# Tuning a minibinder against a cytoplasmic protein from Actinomycetota

Target sequence: MTGLHLSAEELEPVVKRLRRAQGQLTGVLKMIEEGRDCGDVVTQLAAVSKAIDRAGFSMIATGLEQCIQDGEDTTEAKKRLEKLFMSLA

Starting binder, 94 residues: SPIKELFERLMGILKGKAAKKAAKVIREMVKAFQSGEKVDKKKIEELKKRLKKVIKEANGGKLSDEDVEDYADFLMILVFAGESEELKDFLKKN

Predicted structure:
């Protein structure tokens, strides 16, 4: 996000959710290679998609909290975060 | 859509007394965030903590901590964006 930089501590929940999604996606690829049932694969893929969406919400929320906390001229960063929220909707 | 699905699930959780408690916190968040003025980190944390407590206590405390965090983040985004008709309707009803 241009104009914003977040600490590793602030991003820890986002990284955790992304790492979970990464592991789940690796599992989906293995299921496909093993010839697992298509319905099972799609179900697990849907779980990956949800995990990624939740990471996105967490990142947007963290960025908005920083904008509110700073109170400085963060107009462009705020607009970008609002656009990112709309892209998830 | 993931956004609509999440909102519908949250509205199913926030009923009766829980909805009124959540609405009170959300109105306070709107006041704090509406001007674009600096809001103290402690105030932001206090408001989010109060919101998470209401959400956690809703539905008999069955929600995971991760779900509570997600719902609180979601509501904060809606407050900050200021354009959610679903949120406006929720506040009007409660």
């Amino acid at each position: 996000m241009t104009g914003l930089h977040l600490s590793a501590e602030e991003l820890e929940p986002v990284v955790k959710r992304l790492r979970r999604a990464q592991g789940q996606l690796t599992g989906v690829l293995k299921m496909i290679e093993e010839g697992r049932d298509c319905g099972d694969v799609v179900t697990q893929l849907a779980a990956v998609s949800k995990a990624i969406d939740r990471a996105g919400f967490s990142m947007i929320a963290t960025g908005l909290e920083q904008c509110i906390q700073d109170g400085e001229d963060t107009t462009e960063a705020k607009k970008r975060l609002e656009k990112l929220f709309m892209s998830l909707a | 859509s993931p956004i609509k699905e999440l909102f519908e699930r949250l509205m199913g959780i926030l009923k009766g007394k829980a909805a009124k408690k959540a609405a009170k916190v959300i109105r306070e968040m709107v006041k704090a965030f509406q001007s674009g003025e600096k809001v103290d980190k402690k105030k932001i944390e206090e408001l989010k903590k109060r919101l998470k407590k209401v959400i956690k206590e809703a539905n008999g405390g069955k929600l995971s901590d991760e779900d509570v965090e997600d719902y609180a983040d979601f509501l904060m985004i809606l407050v900050f964006a200021g354009e959610s008709e679903e949120l406006k309707d929720f506040l009007k009803k409660n």

The target is a cytoplasmic protein from Actinomycetota, or possibly one domain of it. Its mostly helical site has a basic region (Arg17, Arg20, Lys50, Arg54) and a nonpolar stretch (Phe57, Ile60, Ala61, Leu64, Ile68, Leu81, Phe85, Leu88), along with the acidic Asp53, Glu65 and Glu82.

All structures and binding effects here are model predictions, not experimental results. Each step alters the parent sequence, meaning the best design up to that point.

## 1. Can the I3Q variant out-bind the starting design?

Yes, it is predicted to, and I3Q is kept. In the binder's first helix, Ile3 rests against target Phe57, Leu88 and Ala89. Glutamine lies against Phe57 and Phe85 and hydrogen-bonds to the backbone of Phe85 and Leu88. Its amide probably suits the backbone groups left exposed where the target helix ends, outweighing a lost salt bridge between binder Asp67 and target Arg54.

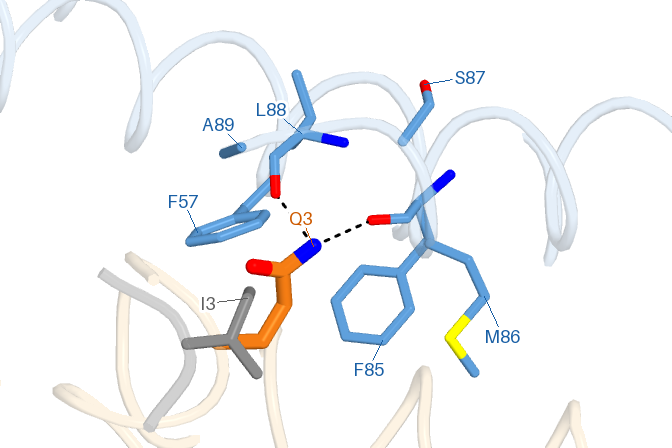
I3Q, with the old side chain gray, the new one orange, and target residues including Phe57, Phe85 and Leu88 blue. The close-ups each come from a single predicted structure, whose polar contacts are dashed; the text follows the consensus of the predictions, so the two can differ.

## 2. What does A81L do to the interaction?

It greatly tightens the modelled interaction and joins the parent sequence. Ala81, in the binder's fourth helix, reaches only target Glu82, whereas leucine also meets target Leu81 and Phe85. Contacts shift elsewhere too, but burying more nonpolar surface is the likely benefit.

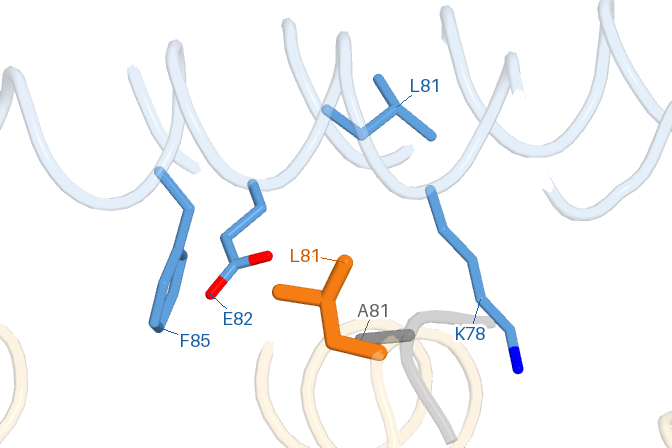
A81L beside target Lys78, Leu81, Glu82 and Phe85.

## 3. Would D73T make a stronger or weaker binder?

Much weaker, by prediction. Binder Asp73, in helix 4, touches target Ala61 and sits near the like-charged Glu65. Threonine removes that apparent repulsion but only grazes target Phe57 and Ala61. Poorer packing may be responsible, as may threonine's branched side chain, which is less suited to helices.

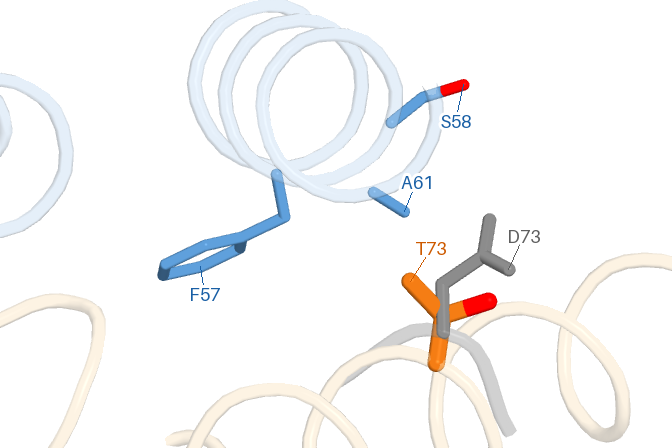
D73T near target Phe57, Ser58 and Ala61.

## 4. Can the R9A variant out-bind the parent sequence?

No, the prediction is a tie, so binder Arg9 stays. This helix 1 residue lies near another positive charge, target Arg54, while alanine makes no lasting contact. A salt bridge from binder Glu5 to target Lys50 also disappears, perhaps cancelling any relief from repulsion.

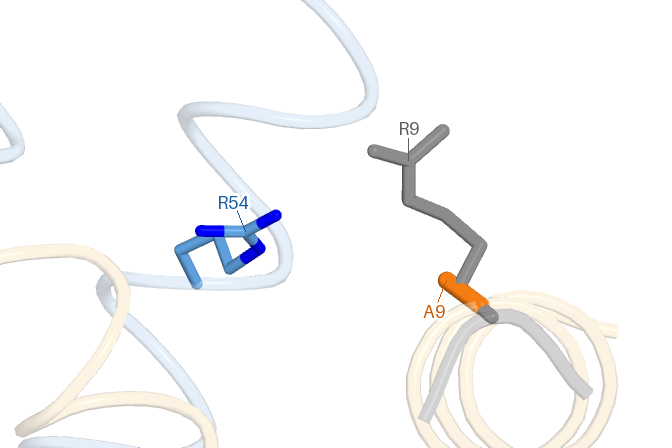
R9A near target Arg54.

## 5. How does E66W affect the interaction?

It loosens the predicted interaction. Binder Glu66, in helix 4, forms salt bridges with target Lys16 and Arg20 and a backbone hydrogen bond with Arg17. Tryptophan leans on all three but makes none of those bonds, suggesting that this basic patch values an opposite charge above bulk.

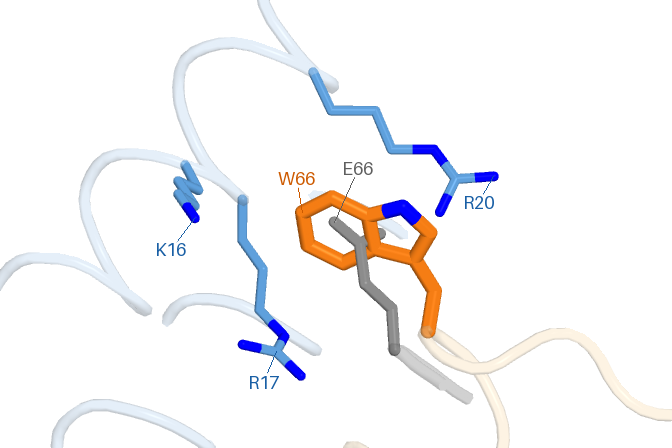
E66W beside target Lys16, Arg17 and Arg20.

## 6. With E69A, is the binder stronger or weaker?

Neither: computed binding is comparable, and the change is not kept. At binder position 69, in helix 4, both glutamate and alanine merely brush target Arg17. This acid has no salt bridge to lose, which may explain why removing it matters so little.

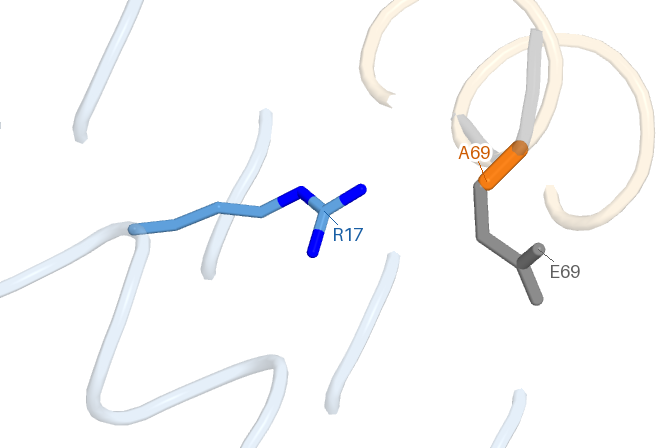
E69A near target Arg17.

## 7. Can the L81H variant bind more tightly than the parent sequence?

No, it is predicted to fall far short. The binder's Leu81 sits against target Leu81, Glu82 and Phe85, while histidine only skims Glu82 and Met86. A flat, polar ring seems a poor replacement for leucine on this largely nonpolar surface.

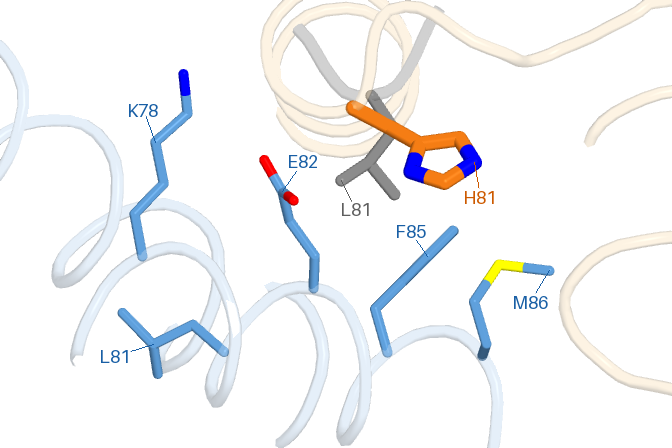
L81H with target Leu81, Glu82, Phe85 and Met86.

## 8. What does P2F do to the interaction?

It sharply loosens the modelled interaction. At the start of the binder's first helix, Pro2 nestles against target Asp53, Phe57, Leu88 and Ala89. Phenylalanine, though larger, keeps only the first two contacts. Proline's compact ring probably fits better beside the end of the target chain.

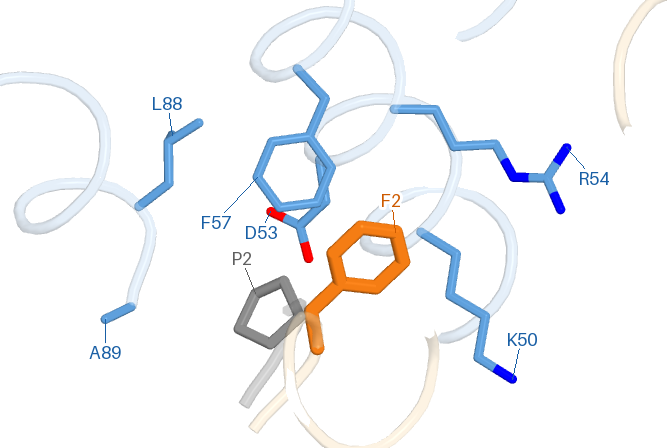
P2F with target Asp53, Phe57, Leu88 and Ala89.

## 9. Would F33L give a stronger or weaker binder?

Weaker, according to the prediction. From the binder's second helix, Phe33 spans target Leu64 and Ile68. Leucine touches only Ile68, so nonpolar character alone appears insufficient without the ring's reach.

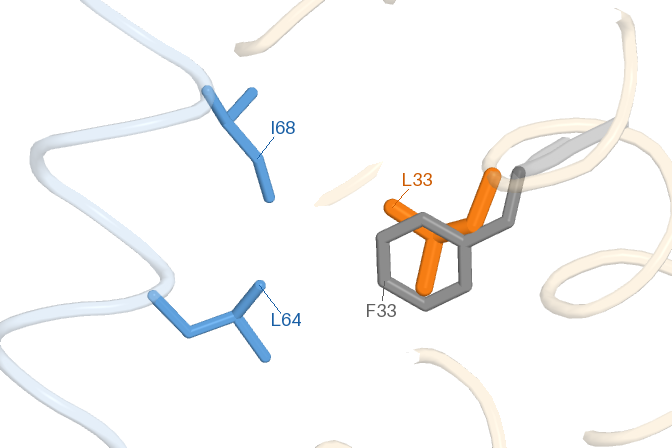
F33L beside target Leu64 and Ile68.

## 10. Can the E5Y/L6M variant out-bind the parent sequence?

Yes, in the model it can, and both helix 1 changes are carried forward. Binder Tyr5 still lies against target Lys50 but lacks glutamate's salt bridge. Binder Met6 keeps leucine's contact with target Phe57 and gives up the one with Arg54.

Elsewhere, binder Tyr71 gains a hydrogen bond to target Arg54, and binder Glu66 trades its salt bridge with target Lys16 for one with Arg17. The benefit may therefore be indirect, and neither change can be credited alone.

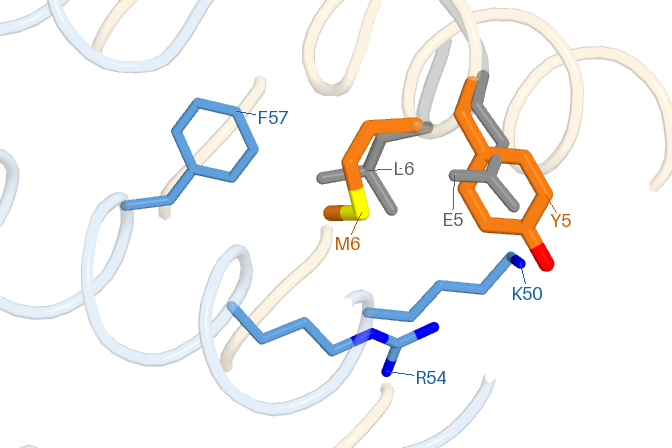
E5Y/L6M with target Lys50, Arg54 and Phe57.

## 11. What effect does P2R have on the interaction?

It is expected to loosen it. Binder Arg2 adds a salt bridge to target Asp53 and hydrogen bonds to the backbone of Leu88 and Ala89, but loses proline's packing against Phe57 and Ala89. As with phenylalanine, a larger side chain apparently cannot replace proline's close, rigid fit.

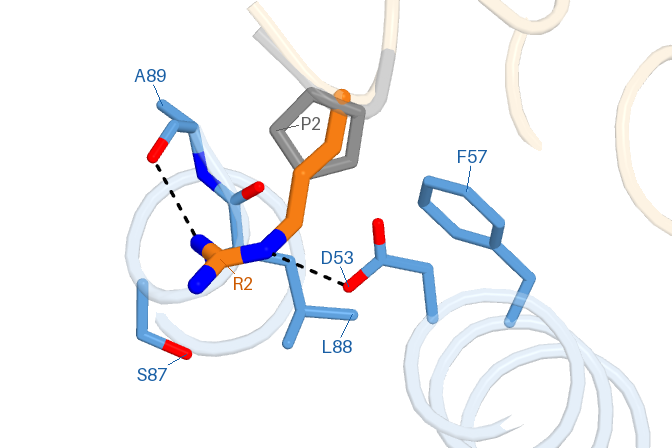
P2R with target Asp53, Phe57, Leu88 and Ala89.

## 12. If I77F is made, is the binder stronger or weaker?

Weaker, as modelled. Binder Ile77, in helix 4, contacts target Phe57, Ile60, Ala61 and Phe85. Phenylalanine leaves Ala61 and adds target Leu64 and Leu81. Meanwhile, binder Pro2 and Gln3 lose touch with target Phe57, and Gln3 loses its hydrogen bond to Phe85. The extra bulk may nudge helix 1 out of place.

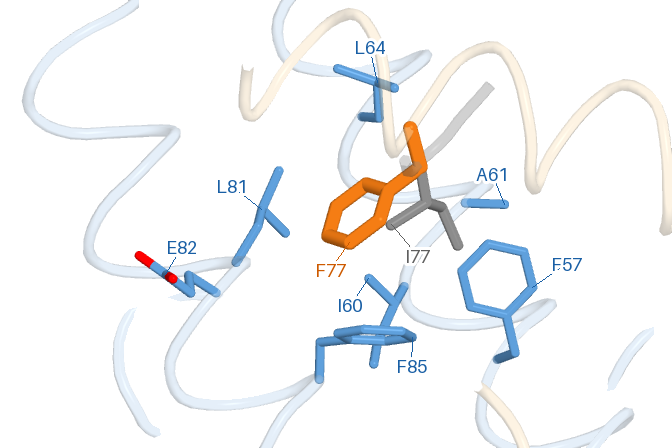
I77F among target Phe57, Ile60, Ala61, Leu64, Leu81 and Phe85.

## 13. Can the Q3Y/K38F variant out-bind the parent sequence?

No, its predicted binding falls short. Binder Tyr3 rests on target Phe85 and Ala89, giving up glutamine's Phe57 contact and its hydrogen bond to the Phe85 backbone. In a binder loop, Lys38 has only a glancing contact with target Gly71, and phenylalanine finds no stable partner. The lost hydrogen bond is a plausible cause, consistent with step 1, but the two changes are not tested separately.

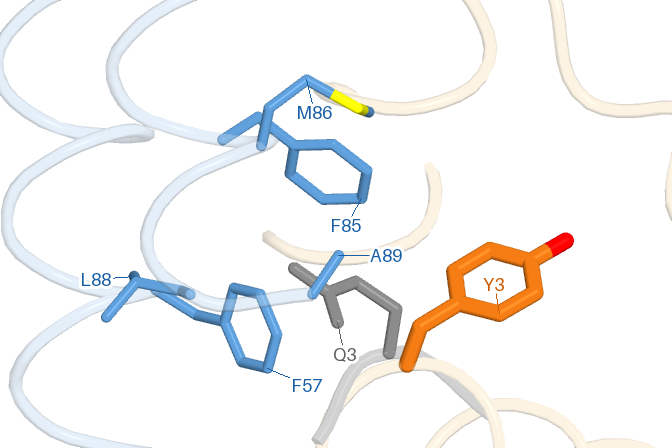
Q3Y with target Phe57, Phe85, Leu88 and Ala89.

## 14. What does D73Y do to the interaction?

It loosens the computed interaction considerably. Binder Tyr73 keeps aspartate's contact with target Ala61 and replaces the like-charge pairing with a hydrogen bond to Glu65, so local contacts do not explain the result. However, binder Pro2, Phe33 and Val39 lose contact with target Ala89, Leu64 and Ile68, respectively. Since threonine also fares badly, aspartate may help the whole binder seat properly.

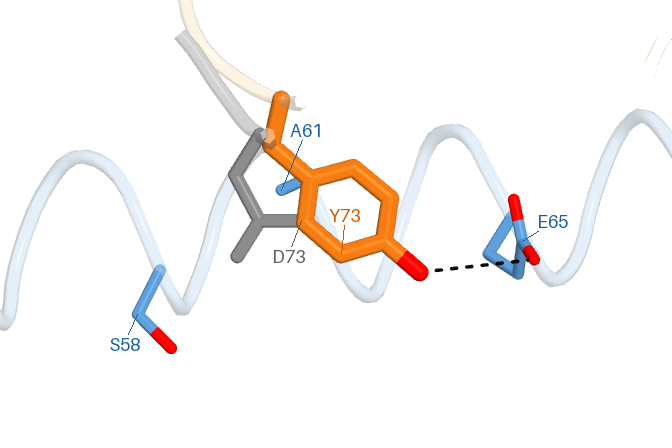
D73Y near target Ser58, Ala61 and Glu65.

## 15. Would Y71D/L81Y make a stronger or weaker binder?

Far weaker, the model predicts. In binder helix 4, Asp71 loses tyrosine's hydrogen bond to target Arg54 and forms no lasting contact, despite its complementary charge. Binder Tyr81 keeps target Glu82 and Phe85 but exchanges target Leu81 for Met86. Either loss, or both, could be responsible.

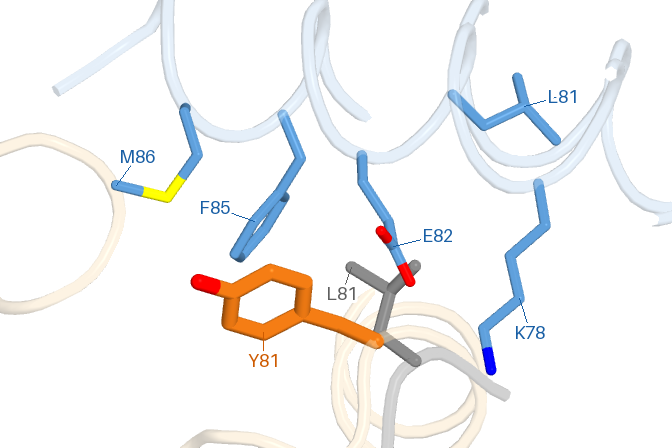
L81Y with target Leu81, Glu82, Phe85 and Met86.

## 16. Can the F74G/L81Y variant bind more tightly than the parent sequence?

No, it falls far short in the prediction. In the parent sequence, binder Phe74 covers target Phe57 and Phe85, and binder Leu81 meets target Leu81, Glu82 and Phe85. The variant cannot be placed reliably on the target, so its contacts are unknown. Glycine removes a large nonpolar side chain and may destabilize helix 4, but its effect cannot be separated from that of L81Y.

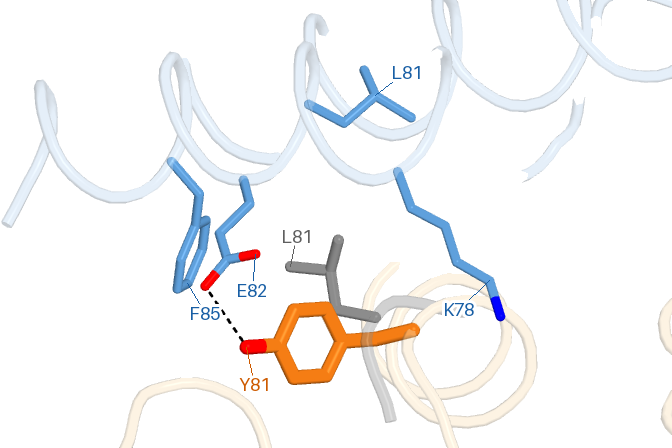
L81Y with target Lys78, Leu81, Glu82 and Phe85.

## Which design ranks best?

The design from step 10, carrying I3Q/E5Y/L6M/A81L, comes out on top. It is predicted to bind far better than the start, and its interface is modelled with confidence.

Final sequence: SPQKYMFERLMGILKGKAAKKAAKVIREMVKAFQSGEKVDKKKIEELKKRLKKVIKEANGGKLSDEDVEDYADFLMILVFLGESEELKDFLKKN

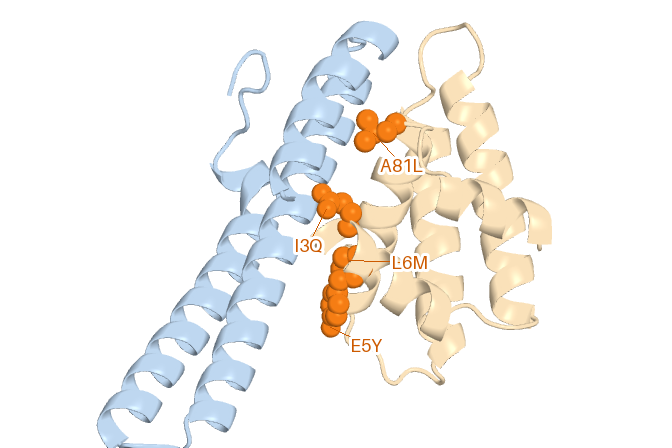
The final complex, with the target pale blue, the binder pale orange, and side chains that differ from the start as orange spheres.

## What does this target want from a binder?

The predictions favor a closely fitted nonpolar face on binder helix 4. Its Phe74, Met76, Ile77, Leu78, Phe80 and Leu81 cover the target surface around Phe57, Leu64 and Phe85. Medium aliphatic side chains do best at binder positions 77 and 81: isoleucine beats phenylalanine at the first, and leucine far surpasses alanine or histidine at the second. Binder position 33 prefers phenylalanine's reach toward target Leu64 and Ile68.

In binder helix 1, the predictions favor compact Pro2, a Gln3 that can hydrogen-bond to the target backbone, and Tyr5 with Met6 as a pair. The target's arginines are met by binder Glu66, Asp67, Asp70 and Tyr71, while binder Lys48 pairs with target Glu65. Binder positions 9 and 69 each tolerate alanine without benefit.

The predictions argue against bulky replacements at binder positions 2, 66 and 77, and against replacing binder Asp73 merely because it lies near another acid. A new salt bridge or hydrogen bond is not expected to help reliably when it costs nonpolar packing.